Side-chain swaps in a nanobody against a Microbacterium helix-turn-helix transcriptional regulator

The binder covers one face of a helix in this regulator, along with the loop that follows it and a second loop near the C-terminus. The surface is largely polar, with arginine, aspartate and asparagine side chains set among a few hydrophobic ones. All structures and binding outcomes described here come from computation rather than experiment.

Target sequence: MTERIPRNPRAALVDQWPDTPTSDPAGEAVRRFVLNLRDALGDRSVRAVARDAGLDERTIRHVLAGSVWPDLLTVSRLERAVGVNLYPGAN

Starting nanobody sequence: EVQLVESGGGLVQAGGSLRLSCAASGSVSSKDRRGWYRQAPGKQRVVVASIFPDGNSLYSNSVKGRFTISRDNAKNTVYLQMNSLKPEDTAVYYCWLRSLSDESYWGQGTQVTVSS

Predicted complex (target, then binder):
Amino acid sequence: MTERIPRNPRAALVDQWPDTPTSDPAGEAVRRFVLNLRDALGDRSVRAVARDAGLDERTIRHVLAGSVWPDLLTVSRLERAVGVNLYPGAN
Amino acid sequence: EVQLVESGGGLVQAGGSLRLSCAASGSVSSKDRRGWYRQAPGKQRVVVASIFPDGNSLYSNSVKGRFTISRDNAKNTVYLQMNSLKPEDTAVYYCWLRSLSDESYWGQGTQVTVSS
């Protein structure tokens, strides 16, 4: 069967997630999102941010690990919870 | 062991500018992530800006277009140029370093006060 959904974001990485850039544009966008989220978290626990965002803590951990593609709802709630645009724009 | 020293804070009128500096010493690398956070009275500490080793930068929505983060790797120093300052920018500003081993280090904080 033909796969219609891209593999997880880290699948294109040769080296260590999320520190190593990738040539896959979608994977790179999520990689930058993850790095931005880690910076925006600061001292706050993933659990605390999940509570503020109204998200399951495991969902955030999977996004940080690069094992799932974050959906728009997850992106939106995280950005509101941390007060920062985390997802890189086209520019 | 990493030590961070902020400077450049102070009192300024709305519409004015300040430049914060943060010198890092100890076990530091040009590949460390660097940034600035701020904490207003009674509020949580929030990110203002961060800069990656490649120079790409993240800004909070409240400061984008007005603040610029930069780094000088030769001096192990990061800067925050703050233009068009507003009273709501009043806070203690902390510099931050995240090491390659994912440990976070914080400066002592420098007060920025913007009068209307």

Numbering is sequential along each chain, not by an antibody scheme. Target residues are always labelled as such, and all others belong to the binder. At the start, R33 in CDR1 and S50 in CDR2 bond to target D39, while D54 in CDR2 and D102 in CDR3 pair with target R32 and R38, respectively. Each candidate is made from the working design, the best so far, and compared with it.

The first candidate combines P53→E in CDR2 with W96→S and S101→K in CDR3. Of the old residues, only W96 makes a steady contact, resting against target D39. With these swaps, the binder likely ranks above the starting design, and it becomes the working design. E53 forms a salt bridge with target R32, K101 grazes target D19, and S96 leaves the interface. R98 now pairs with target D39, although framework contacts around target G42 are lost. The new charge pairs may explain the gain, but no swap is isolated.

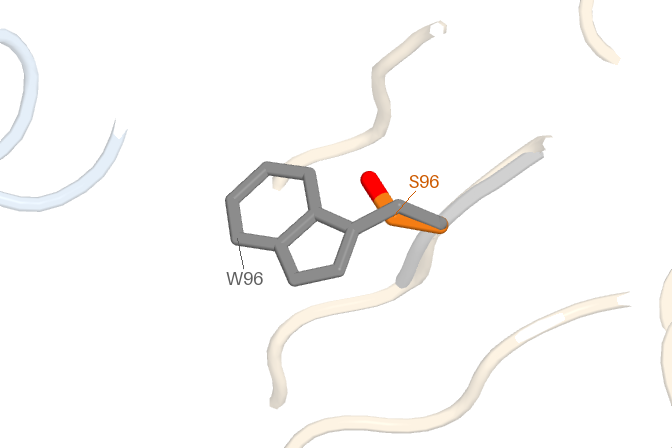
W96→S, with the old binder laid onto the new pose and no target residue near enough to draw; close-ups show old side chains gray, new ones orange and target residues blue. These views use one predicted model apiece and draw its polar contacts as dashes; the text counts only contacts that most of the models share.

Candidate 2 carries F52→W, L58→F and D102→G. In CDR2, F52 lies against target R32 and L35, and L58 against target N36 and V84; D102 pairs with target R38. With these in place, the binder is predicted to roughly match the working design, which stays. W52 adds a hydrogen bond to target N36, F58 loses target V84, and G102 gives up the salt bridge, so gains and losses may cancel.

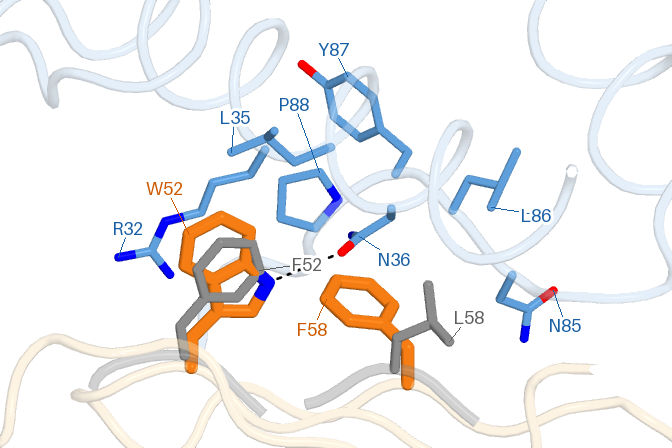
L58→F and F52→W near target R32, L35 and N36.

Candidate 3 introduces R33→K, D54→S and D102→I, replacing residues that form salt bridges with target D39, R32 and R38, respectively. This binder is computed to bind far more weakly and cannot be placed reliably on the target. Removing two acidic partners of target arginines at once may be too costly.

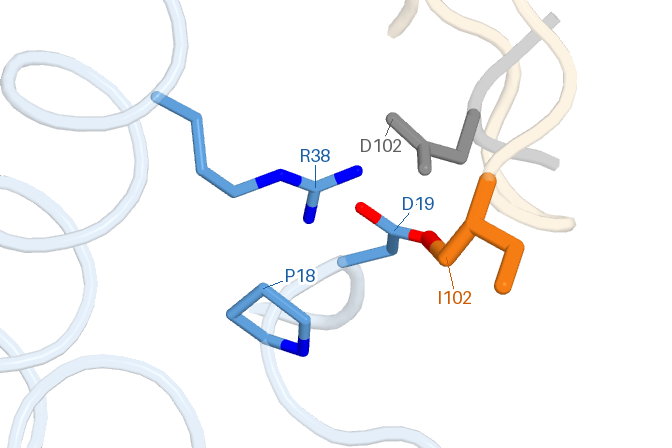
D102→I beside target P18, D19 and R38.

Candidate 4 makes R33→Y, F52→S and R98→W. Both arginines pair with target D39, and F52 covers target R32 and L35. Predicted binding is much looser, with no dependable pose. Aromatic rings cannot replace the positive charge around target D39, which may contribute.

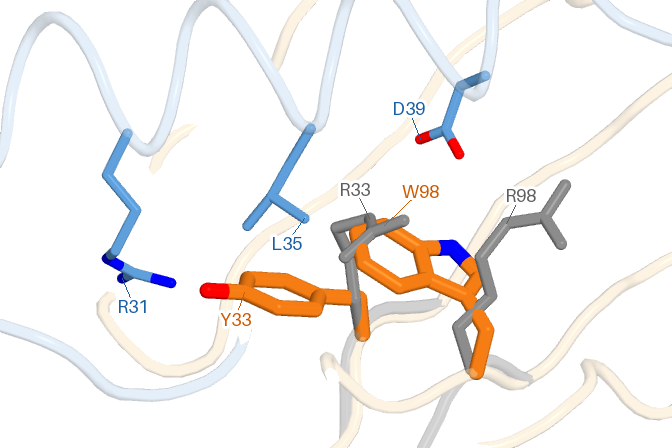
R33→Y and R98→W laid onto the earlier pose, near target R31, L35 and D39.

Candidate 5 alters CDR2 through E53→S, N56→S, S57→A and L58→M. E53 pairs with target R32, N56 brushes it, S57 has no lasting contact, and L58 meets target N36 and V84. In the prediction, the set seems not to matter for binding, and it is not kept. The E53 salt bridge goes, but S56 hydrogen-bonds to target R32 and the flexible, hydrophobic M58 preserves leucine's contacts. New framework bonds may also compensate.

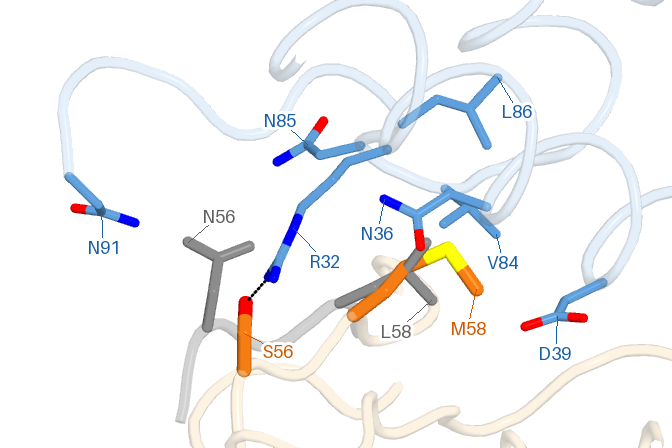
L58→M and N56→S near target R32, N36 and V84.

Candidate 6 has N56→R, L58→N and R98→P. N56 lightly contacts target R32, P88 and N91, L58 leans on target N36 and V84, and R98 pairs with target D39. Under these swaps, predicted affinity goes down. R56 and N58 gain hydrogen bonds to the target backbone, but R56 puts a positive charge beside target R32 and N58 loses target V84. Target D39 loses its bonds to both R98 and S50, plausibly adding to the cost.

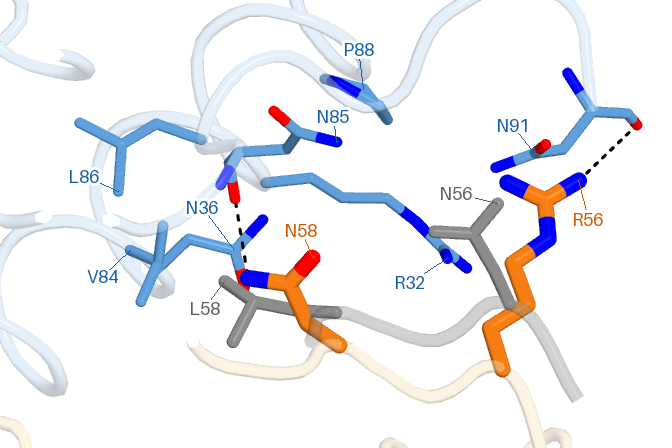
L58→N and N56→R near target R32, N36, N85 and N91.

Candidate 7 brings F52→Y, E53→D and L58→A. F52 and E53 both engage target R32, while L58 spans target N36 and V84. With these swaps, the binder likely ranks far below the working design. No reliable pose emerges, though the shorter side chains at 53 and 58 might fall short of their partners.

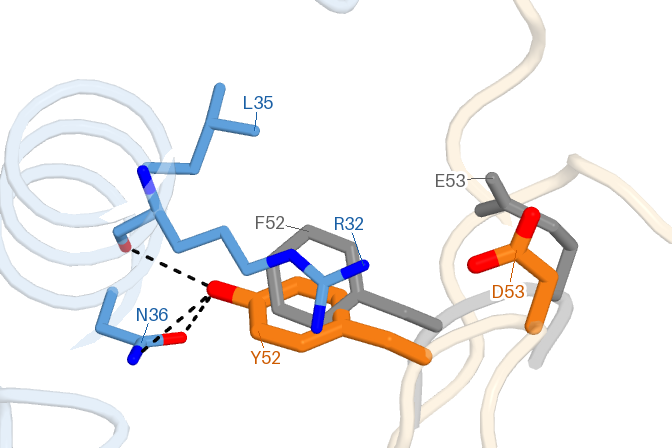
F52→Y and E53→D beside target R32, L35 and N36.

Candidate 8 combines R33→M, F52→E and D54→S. R33 and F52 both touch target L35, and R33 and D54 pair with target D39 and R32, respectively. With these in place, the binder is predicted to underperform badly, and its placement is uncertain. Losing two salt bridges while putting a charge near a leucine is a possible cause.

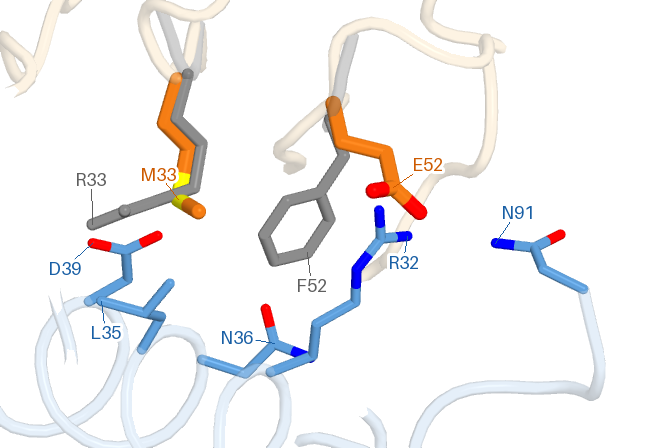
F52→E and R33→M laid onto the earlier pose, near target R32, L35 and D39.

Candidate 9 carries L58→K, Y59→W and D102→S. L58 sits against target N36 and V84, Y59 skims target V84 and N85, and D102 pairs with target R38. This binder is expected to bind more weakly. K58 shifts to target N85, Y87 and P88, W59 stays peripheral, and S102 hydrogen-bonds to target D19. These contacts apparently do not repay the loss of leucine's contacts, the salt bridge and the S50 bond to target D39.

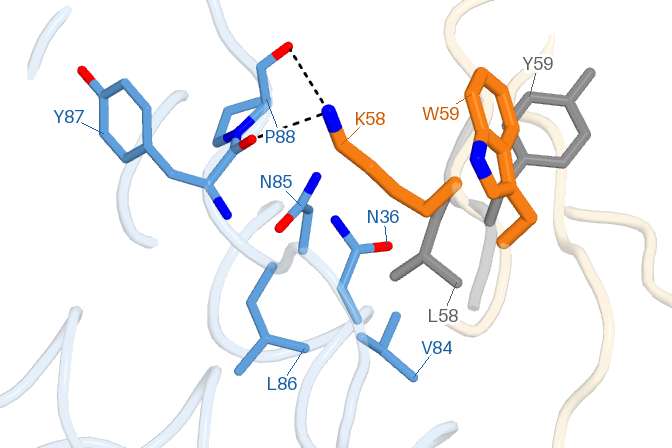
L58→K and Y59→W near target V84, N85, Y87 and P88.

Candidate 10 makes N56→G, R98→L and L100→F. N56 and L100 make only glancing contacts, the latter with target D19, whereas R98 pairs with target D39. Modelled binding is much looser, without a trustworthy pose. Loss of the arginine is a plausible cause, since the other candidates lacking it also fall behind.

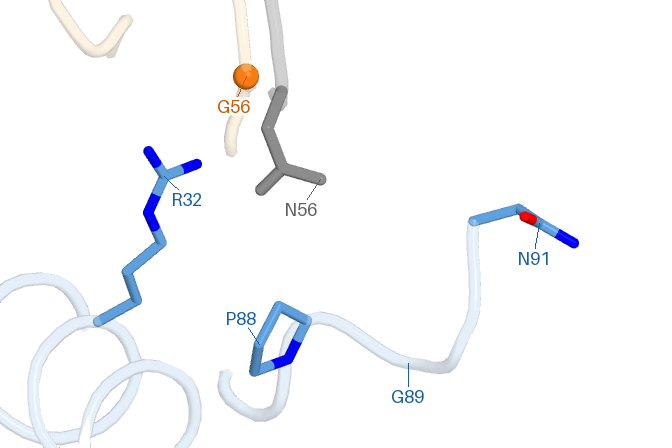
N56→G near target R32, P88, G89 and N91.

Candidate 11 introduces R33→H, S50→N and D54→A. R33 and S50 bond to target D39, and D54 to target R32 and N91. The set seems to hurt predicted binding severely, leaving no credible placement. Disturbing two partners of target D39 together may be responsible.

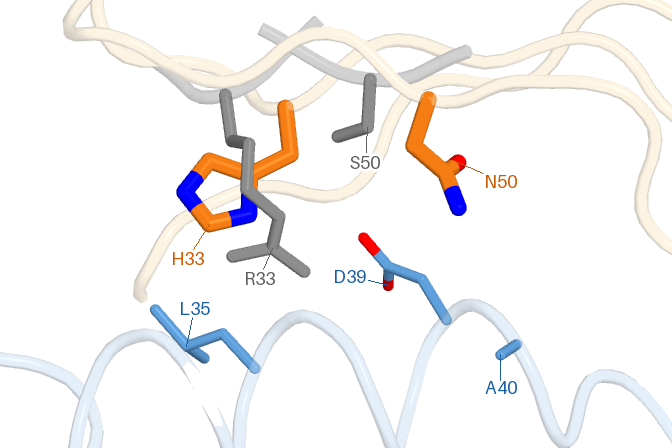
R33→H and S50→N beside target L35, D39 and A40.

Candidate 12 joins R33→H to D54→E and L100→A. R33 touches target L35 and pairs with target D39, D54 bonds to target R32 and N91, and L100 grazes target D19. Under these swaps, predicted affinity goes up, and this becomes the working design. H33 stays against target L35 and hydrogen-bonds to target D39, while A100 remains marginal. F52, E53 and E54 have no lasting contacts, but framework Y37 regains target D39 and G42, and Q44 regains target R44. The binder may profit from settling toward that loop. The result also suggests that histidine alone does not account for candidate 11.

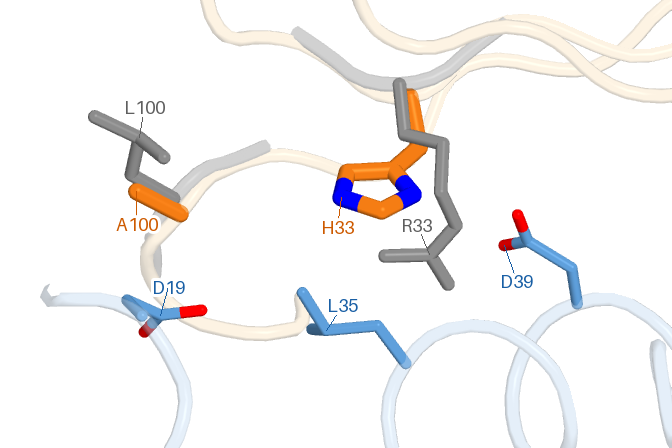
R33→H and L100→A near target D19, L35 and D39, with the old binder laid onto the new pose.

Candidate 13 has R34→M in CDR1, E53→S and E54→D, all at positions without a persistent target contact. With these swaps, the binder likely ranks far below the working design. D54 recovers its salt bridge to target R32 and F52 returns there, while R98 loses contact with target R38; M34 and S53 stay clear of the target. The contacts do not explain so large a fall.

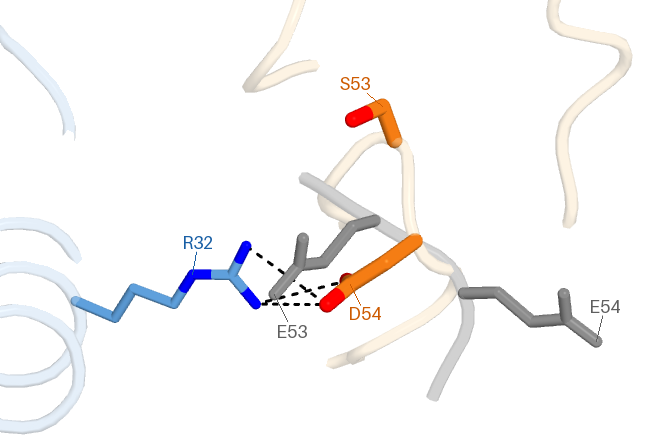
E54→D and E53→S near target R32, with the old binder laid onto the new pose.

Candidate 14 brings S50→D, Y59→F and D102→G. S50 hydrogen-bonds to target D39, Y59 brushes target V84, and D102 pairs with target R38. With these in place, the binder is predicted to underperform by a wide margin and has no settled pose. Repulsion between D50 and target D39 is a reasonable inference, especially as G102 is tolerated in candidate 2.

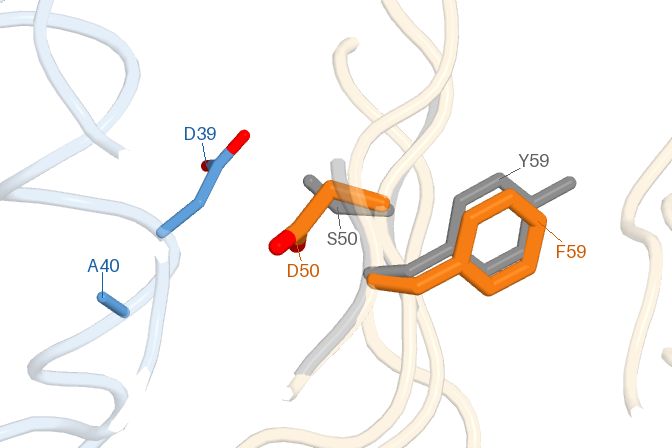
S50→D and Y59→F laid onto the earlier pose, near target D39 and A40.

Candidate 15 combines F52→G, S57→T, A100→D and S104→Q. A100 skims target D19, and the other three have no stable contact. This binder is computed to bind more strongly and becomes the working design. Q104 in CDR3 now reaches target G42, D100 still only skims target D19, and G52 and T57 remain off the interface. The longer glutamine may help by extending coverage of the loop, though its share cannot be separated.

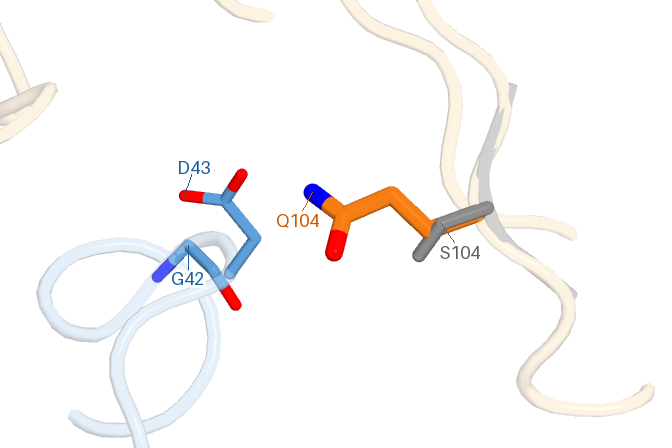
S104→Q beside target G42 and D43.

Candidate 16 carries N56→D, Y59→H and D102→N. N56 and Y59 lightly touch target R32 and V84, respectively, and D102 pairs with target R38. Predicted binding is looser. D56 and H59 make only faint contacts, and N102 merely grazes target R38. Asparagine keeps aspartate's size without its charge, so the lost salt bridge is the likeliest reason.

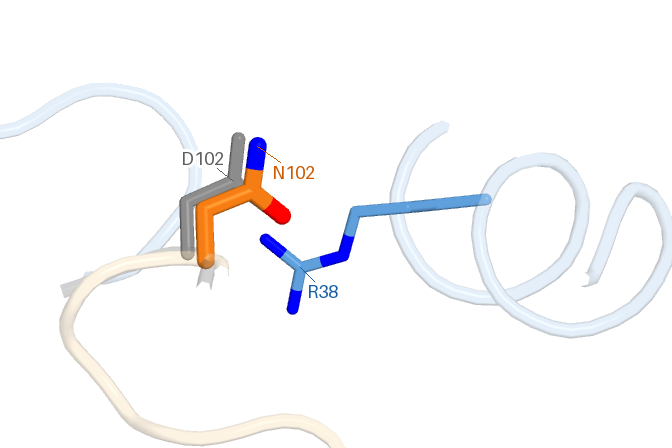
D102→N beside target R38.

Candidate 17 makes S50→R, L58→F, D100→V and D102→Q. S50 bonds to target D39, L58 rests on target N36 and V84, D100 brushes target D19, and D102 pairs with target R38. The set seems to hurt modelled binding greatly, and no reliable complex results. Despite its complementary charge, arginine may be too bulky at 50, and glutamine cannot keep the salt bridge.

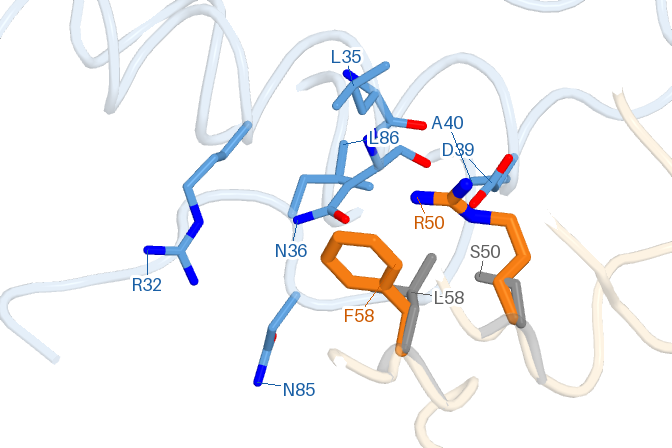
L58→F and S50→R laid onto the earlier pose, near target N36, D39 and A40.

The best design overall is candidate 15, which is predicted to bind far better than the start and has a confidently modelled interface. Relative to the start it carries R33→H, F52→G, P53→E, D54→E, S57→T, W96→S, L100→D, S101→K and S104→Q.

Final sequence: EVQLVESGGGLVQAGGSLRLSCAASGSVSSKDHRGWYRQAPGKQRVVVASIGEEGNTLYSNSVKGRFTISRDNAKNTVYLQMNSLKPEDTAVYYCSLRSDKDEQYWGQGTQVTVSS

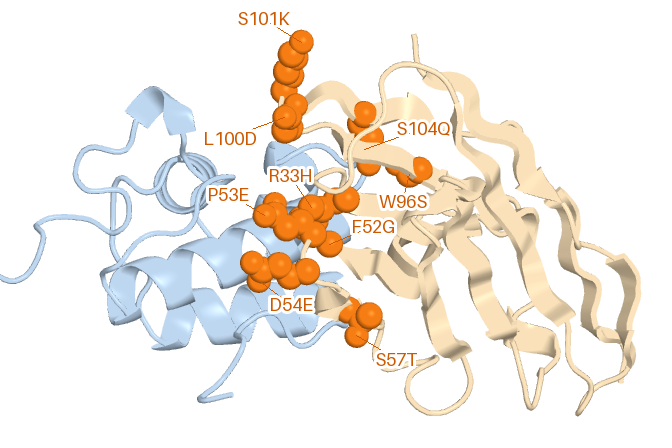
The final complex, with the target pale blue, the binder pale orange and side chains that differ from the start as orange spheres.

Because swaps always come in groups, preferences at single positions remain inferences. On the helix, the predictions favor hydrogen-bond donors around target D39: a small serine at 50, framework Y37, and a residue at 33 such as histidine that also covers target L35. They favor a hydrophobic leucine or methionine at 58 against target N36 and V84, an aspartate at 102 for target R38, and arginine retained at 98. At the loops, Y37 and Q104 cover target G42, R45 and W106 engage target D43, and N61 bonds to target G83. Aromatic bulk at 52 or 96 and a salt bridge to target R32 appear dispensable in a suitable background. The predictions disfavor larger or acidic residues at 50, polar or very small ones at 58, uncharged replacements at 98 and, in most combinations, loss of the negative charge at 102.